The target is a putative pre-16S rRNA nuclease, or possibly one domain of it, from an unclassified Candidatus Margulisiibacteriota bacterium.

Target sequence: MNRLLGIDYGEKRIGVALSDPLQIIASPFKVVANDNKAISEIKEIIKEYDVSEIVVGRPINLKGAETASTIKAREFKEKLEQEISLPIAFWDERLSTKSANNALLEGNVSRGKRKQLVDKIAAVFILQSYMDCRKRK

Starting design, an 81-residue minibinder: QDRRLRRIFRELYRLFAALYGGPPESELREARKRVKRIRKELKEYAKSRGGDVDEEEIVLAFVQIEFLEEMLDELERELRQ

Structure prediction before any mutation:
């Protein structure tokens, strides 16, 4: 019935993914500039696509520890909570370097486009991981 | 656009839905075979396409395949425990 929205927070760009209404798959939706209009754009997406929950990625380093990026992402999550009444989860990014590299290599992606595609799919990894974990319980 | 990609995405969607249901071992083996066939088909499409046609969709499909394979691995381990 309602879609989930995934967020990959970056200081310059915010990656957005949406699930289907049955919350089975996550797909890339949009890259939003991280400026003073970012939250209003997210609110418009929430209304237009009937979003029921938001998932913000919790960036961690290779050792599983929080970083400066984690602090920025948490601050953004708190700003969202001030303006949006939906549940907002903070979810560890389970981006597998091997899995991401496999997908890019098998897709025959030119080196020049890999960074842009990674940016677009990072929110997908966050949201899909969250959904897969929830559905298995 | 390409009917092949639309069919592949429909098949991947159905596989996710089926695996969420906790299927029996025989269905897990069938799902593994289907994912393998889809991966091969998608590799052939990726090589034969002109330039950057459908590049983002092809990568998304491979990402979904990686998630499906991880889920299959987890489900198969649960059956053996």
């Amino acid at each position: 019935m309602n879609r989930l929205l995934g967020i990959d927070y970056g200081e310059k760009r915010i990656g957005v993914a949406l699930s289907d209404p049955l919350q089975i798959i996550a797909s890339p939706f949009k890259v939003v500039a991280n400026d003073n209009k970012a939250i209003s754009e997210i609110k418009e997406i929430i209304k237009e696509y009937d979003v029921s929950e938001i998932v913000v990625g919790r960036p961690i380093n290779l050792k599983g520890a929080e970083t400066a990026s984690t602090i920025k992402a948490r601050e953004f999550k708190e700003k969202l909570e001030q303006e949006i009444s939906l549940p907002i989860a903070f979810w560890d990014e389970r981006l597998s370097t091997k899995s991401a590299n496999n997908a890019l290599l098998e897709g025959n992606v030119s080196r020049g486009k890999r960074k842009q595609l990674v940016d677009k799919i990072a929110a997908v990894f966050i949201l899909q991981s969250y959904m897969d974990c929830r559905k298995r319980k | 656009q390409d009917r092949r990609l639309r069919r592949i995405f429909r098949e991947l969607y159905r596989l996710f839905a089926a695996l969420y249901g906790g299927p029996p071992e025989s269905e897990l083996r069938e799902a593994r075979k289907r994912v393998k066939r889809i991966r091969k088909e998608l590799k052939e499409y990726a090589k034969s396409r002109g330039g950057d046609v459908d590049e983002e969709e092809i990568v998304l499909a491979f990402v979904q395949i990686e998630f499906l394979e991880e889920m299959l691995d987890e489900l198969e381990r649960e059956l053996r425990q």

The site combined the target's loop and strand from D20 to P28 with a largely helical stretch from A103 to R136. The binder faced it mainly with its first and third helices. All structures and outcomes described here were computed, and none was measured by experiment.

The first mutant was Y13L+Y20D, in helix 1. Binder Y13 hydrogen-bonded to target D20 and lay against I24 and I25, while Y20 touched target I24 and K135 and hydrogen-bonded to Q128, D132 and the I24 backbone. This variant was predicted to lose a great deal of affinity. It could not be placed reliably on the target, perhaps because both rings and their hydroxyls were gone.

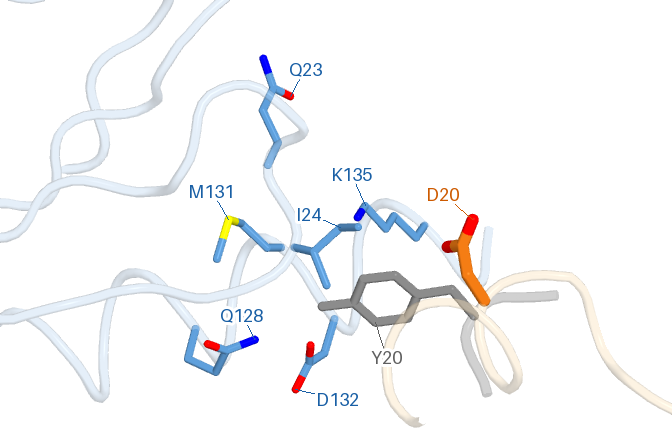
Y20D near target I24, Q128, D132 and K135, with the old side chain gray, the new one orange and target residues blue. In every panel, a dashed line is a polar contact in that particular model; the discussion ignores those that don't recur across predictions.

Consider F62I, in helix 3, where the phenylalanine rested on target A103, E106 and G107. It greatly improved predicted binding and became the current lead. The isoleucine kept A103 and E106, while binder V59 gained target A103 and I121, and binder E56 gained P28. The smaller side chain probably let the helix settle closer, outweighing the loss of binder K43's salt bridge to target E106.

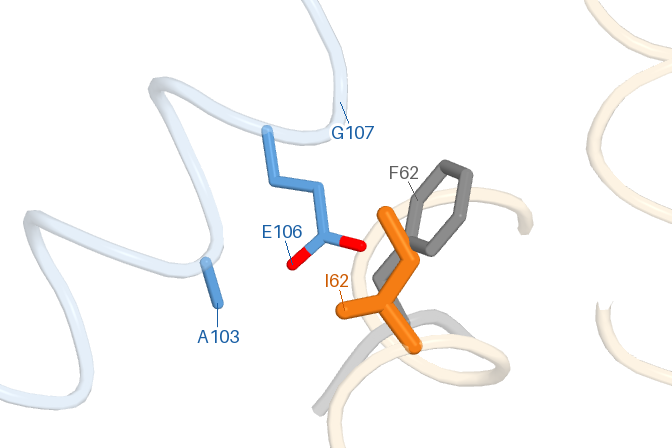
F62I beside target A103, E106 and G107.

The R39H+G50Y variant was built from this lead. Binder R39, in helix 2, formed a salt bridge with target E106, and the loop residue G50 had no lasting target contact. The mutant was predicted to be much the weaker binder. No dependable complex emerged; losing the charge pair or the glycine's flexibility could have been responsible.

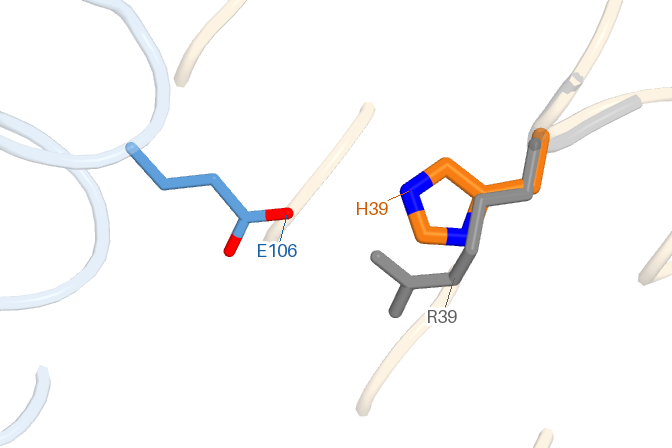
R39H near target E106, overlaid on the earlier design's pose.

Y20E+E56P replaced the hydrogen-bonding tyrosine along with binder E56, which touched target P28 and L117 and paired with K120. In this binder, the combination sharply reduced predicted binding. Its placement was uncertain. Proline may have disturbed helix 3, and glutamate would have brought a negative charge near target D132.

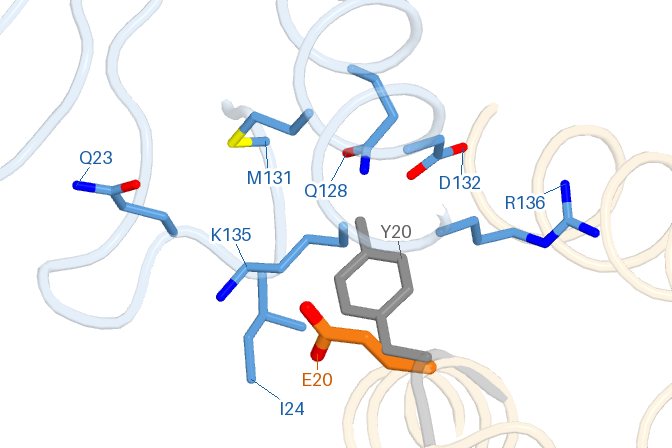
Y20E near target I24, Q128, D132 and K135, overlaid on the earlier design's pose.

V59G removed a helix 3 side chain that nestled among target A103, L104 and I121. The variant behaved as a severely compromised binder in the predictions. It had no convincing docked position, probably because glycine left a hydrophobic patch uncovered and also made the helix less stable.

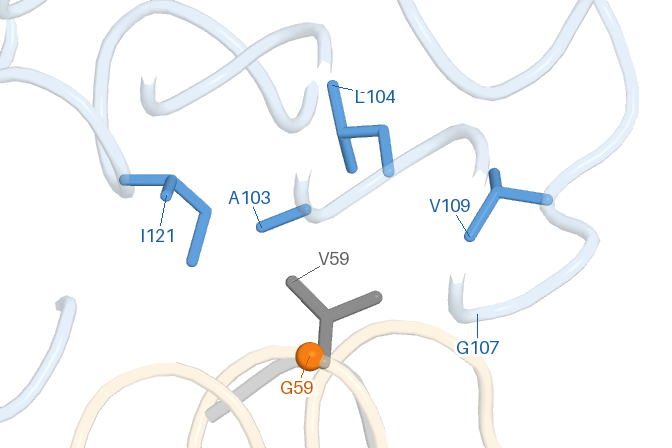
V59G near target A103, L104 and I121, overlaid on the earlier design's pose.

R39I+E78D altered two salt bridges, binder R39 to target E106 and binder E78, at the far end of helix 3, to target R136. This variant was predicted to lose much of its affinity. Its binding mode was unresolved. Isoleucine cannot pair with a glutamate and aspartate has a shorter reach, so either could have mattered.

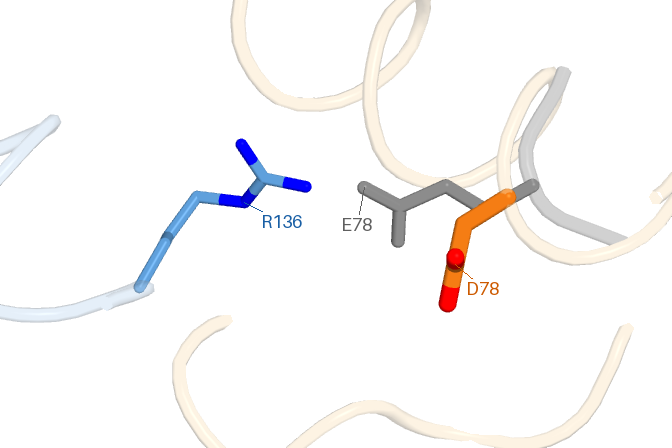
E78D near target R136, overlaid on the earlier design's pose.

Y13V+Y20W returned to the two binder tyrosines that gripped the target around I24. The pair worsened predicted binding considerably. Valine still touched I24 and I25 but lost target D20. Tryptophan reached R136 and kept a hydrogen bond to D132, but lost those to Q128 and the I24 backbone. Hydrophobic contact apparently could not substitute for the hydroxyls.

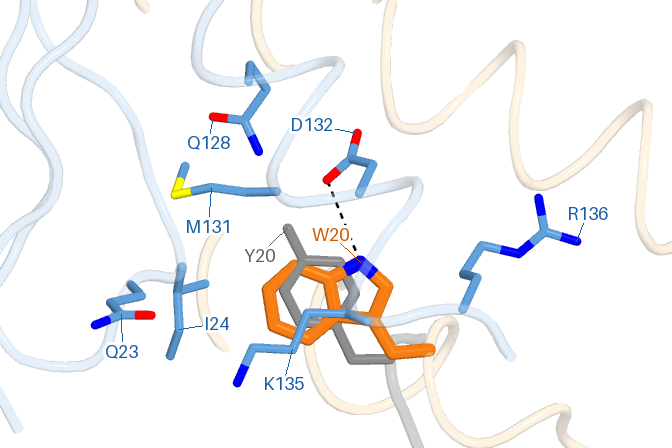
Y20W among target I24, Q128, D132, K135 and R136.

F16D+E56F changed binder F16, which lay between the tyrosines against target I24, I25 and Q128, together with E56, the partner of target K120. The mutant was expected to bind far more weakly than the current lead. It could not be docked with confidence. A charge against two isoleucines and the loss of a salt bridge were both plausible causes.

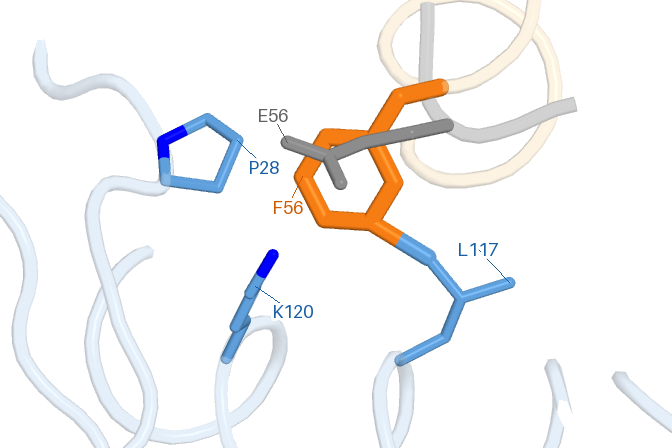
E56F near target P28, L117 and K120.

V63L+E78Y enlarged the binder valine that touched target F125 and replaced the glutamate paired with target R136. Together they strongly reduced modelled binding. Leucine added a contact with V124, but tyrosine made no persistent contact, and binder L75 also lost R136. Crowding at position 63 or the loosened helix end might have explained the drop.

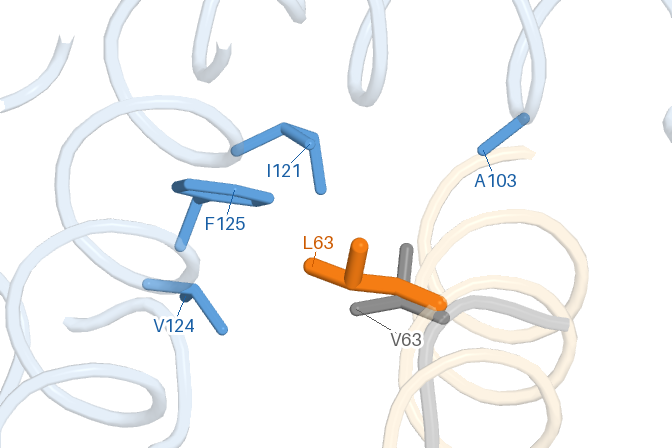
V63L among target A103, I121, V124 and F125.

L60H changed a helix 3 leucine that leaned on target P28. The variant behaved as a much poorer binder in the calculations. No reliable complex was obtained, so the contacts offered no explanation.

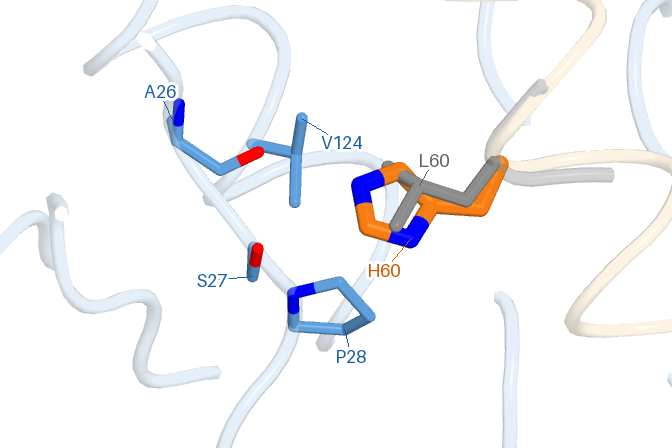
L60H near target A26, S27 and P28, overlaid on the earlier design's pose.

E55A+L60H combined that same mutation with the removal of binder E55, which touched target V109 and formed a salt bridge with K113. This variant was predicted to gain affinity, and it became the current lead, retaining F62I. The histidine hydrogen-bonded to the target's A26 backbone and lay against S27 and P28. Alanine kept V109, while binder D52 gained hydrogen bonds to target S110 and a contact with K113.

Since L60H alone had fared so badly, E55A made the difference in that background, perhaps by letting the start of helix 3 seat differently. E55A was not tested alone, so the histidine's own contribution remained unknown.

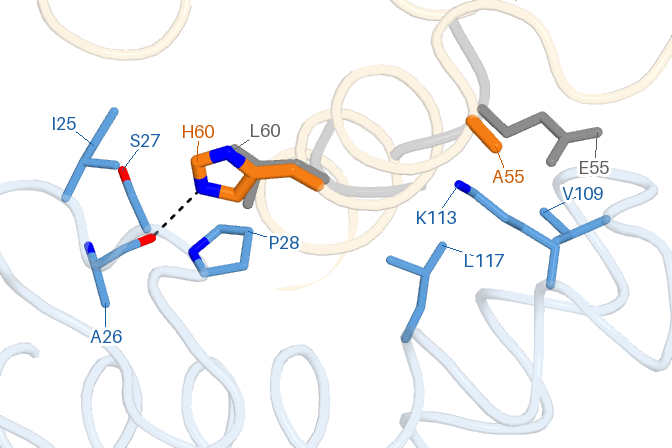
E55A+L60H with target A26, S27, P28, V109 and K113.

Next came V63A+M71Q, at helix 3 residues that touched target F125 and R136, respectively. The pair worsened predicted binding relative to the new lead. Alanine still reached F125, and glutamine shifted to D132. Thinner hydrophobic cover over F125 was a possible cause, although the mutations were not separated.

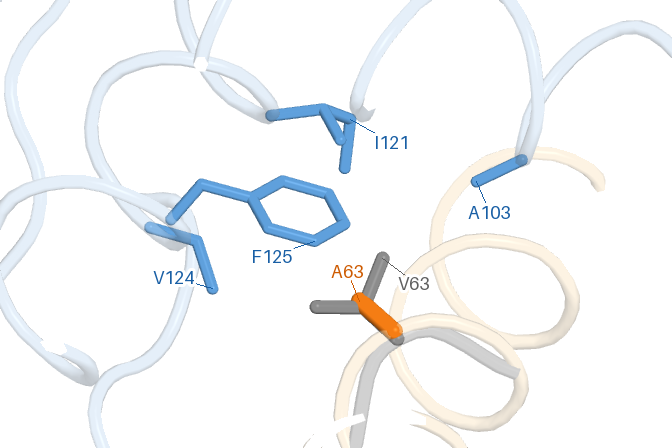
V63A among target A103, I121, V124 and F125.

The E66M variant replaced a binder glutamate that sat close to the like-charged target E106. It was predicted to be neither stronger nor weaker than the current lead, and was not kept. Methionine removed the apparent clash of charges and touched F125, suggesting that neither the repulsion nor the new contact counted for much.

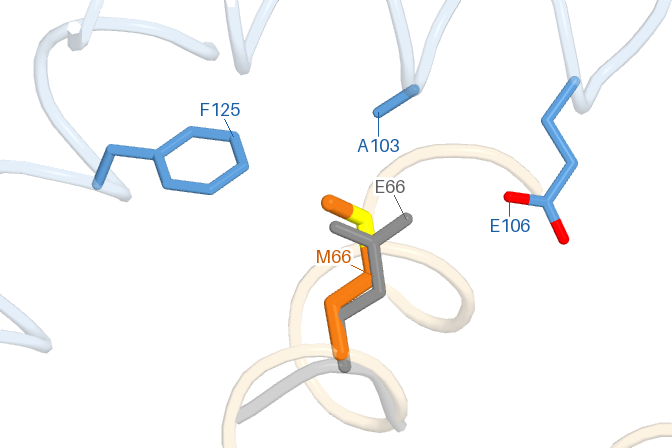
E66M beside target A103, E106 and F125.

Y13F+E56H removed the binder hydroxyl bonded to target D20 and the carboxylate paired with target K120. In this binder, the combination reduced predicted binding drastically. The complex could not be modelled reliably. Phenylalanine preserved the ring, so the likely culprit was one or both of the missing polar interactions.

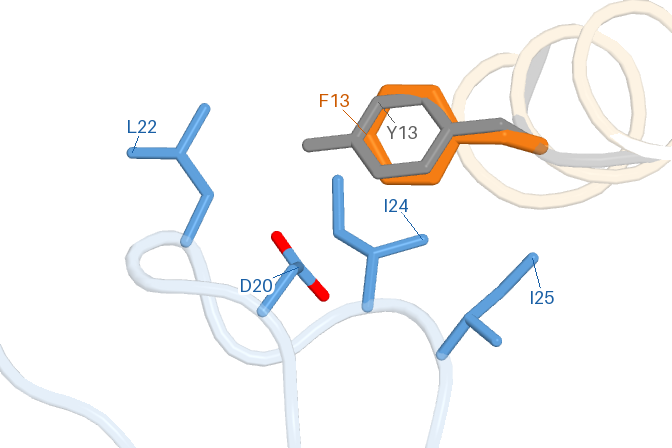
Y13F near target D20, I24 and I25, overlaid on the earlier design's pose.

F16M+M71Q changed the binder ring lying on target I24, I25 and Q128, and the methionine touching target R136. It behaved as a binder equivalent to the current lead in the predictions, and the lead stood. The new methionine only grazed the target, but binder A17 picked up I24, and glutamine again met D132. This tolerance of M71Q hinted that V63A had caused the earlier loss.

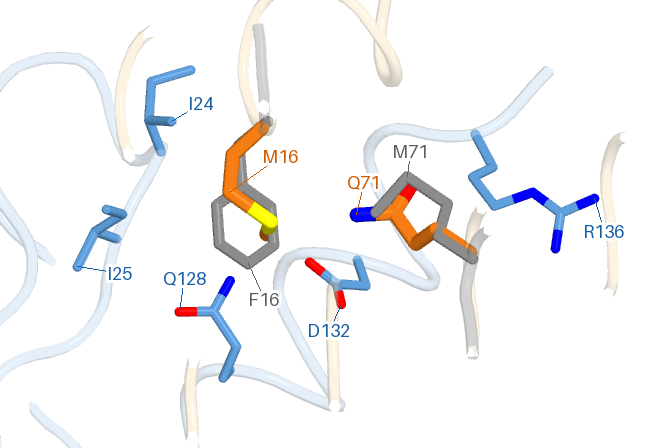
F16M+M71Q with target I24, I25, Q128, D132 and R136.

F16W+F67W enlarged two binder rings, F16 against target I24, I25 and Q128, and F67 against target F125, Q128 and S129. The variant was predicted to lose affinity heavily. Both tryptophans kept those contacts and W16 added D132, but binder Y20 lost its hydrogen bonds to D132 and the I24 backbone. The extra bulk probably nudged that tyrosine out of position.

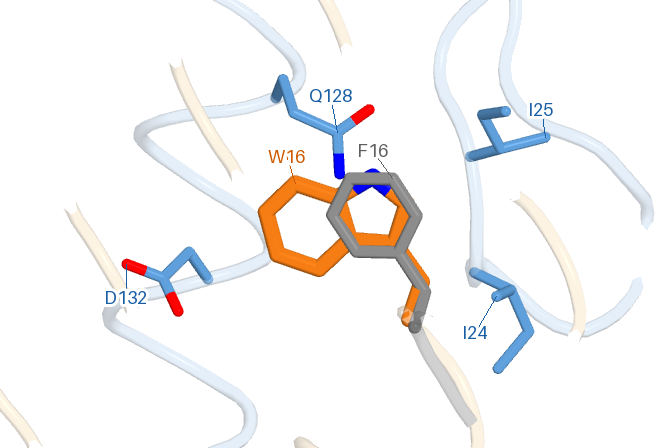
F16W beside target I24, I25, Q128 and D132.

The best design overall was E55A+L60H+F62I, which was predicted to bind far better than the starting design, with a confidently modelled interface.

Final design: QDRRLRRIFRELYRLFAALYGGPPESELREARKRVKRIRKELKEYAKSRGGDVDAEEIVHAIVQIEFLEEMLDELERELRQ

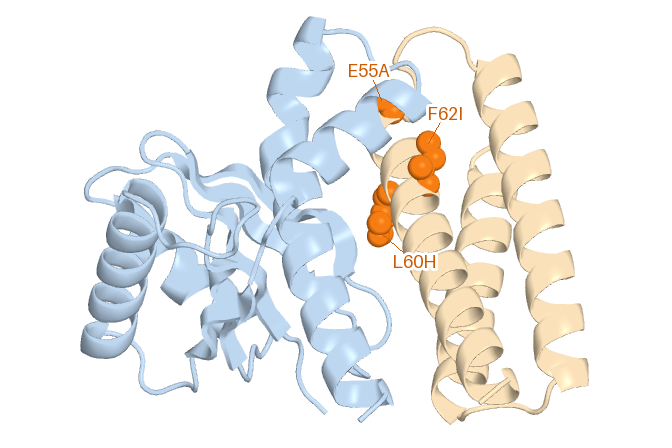
The final complex, with the target pale blue, the binder pale orange and the side chains that differ from the start shown as orange spheres.

For this target, the predictions favored two binder tyrosines, at 13 and 20, covering target I24 and hydrogen-bonding to D20, D132 and the I24 backbone. Between them, position 16 suited phenylalanine and tolerated methionine. Along helix 3, they favored compact hydrophobic side chains, V59, I62 and V63, against target A103, L104, I121 and F125, followed by F67 against F125 and Q128. Histidine at 60, bonded to the target's strand, was favored only alongside alanine at 55, whereas positions 66 and 71 appeared forgiving.

The predictions also supported keeping binder R39, E56 and E78 opposite target E106, K120 and R136, although these, like the tyrosines, were only changed in double mutants. They argued against glycine at 59 and a return to phenylalanine at 62 and, less directly, against losing the tyrosine hydroxyls, placing acids at 16 or 20, or crowding the interface with tryptophans.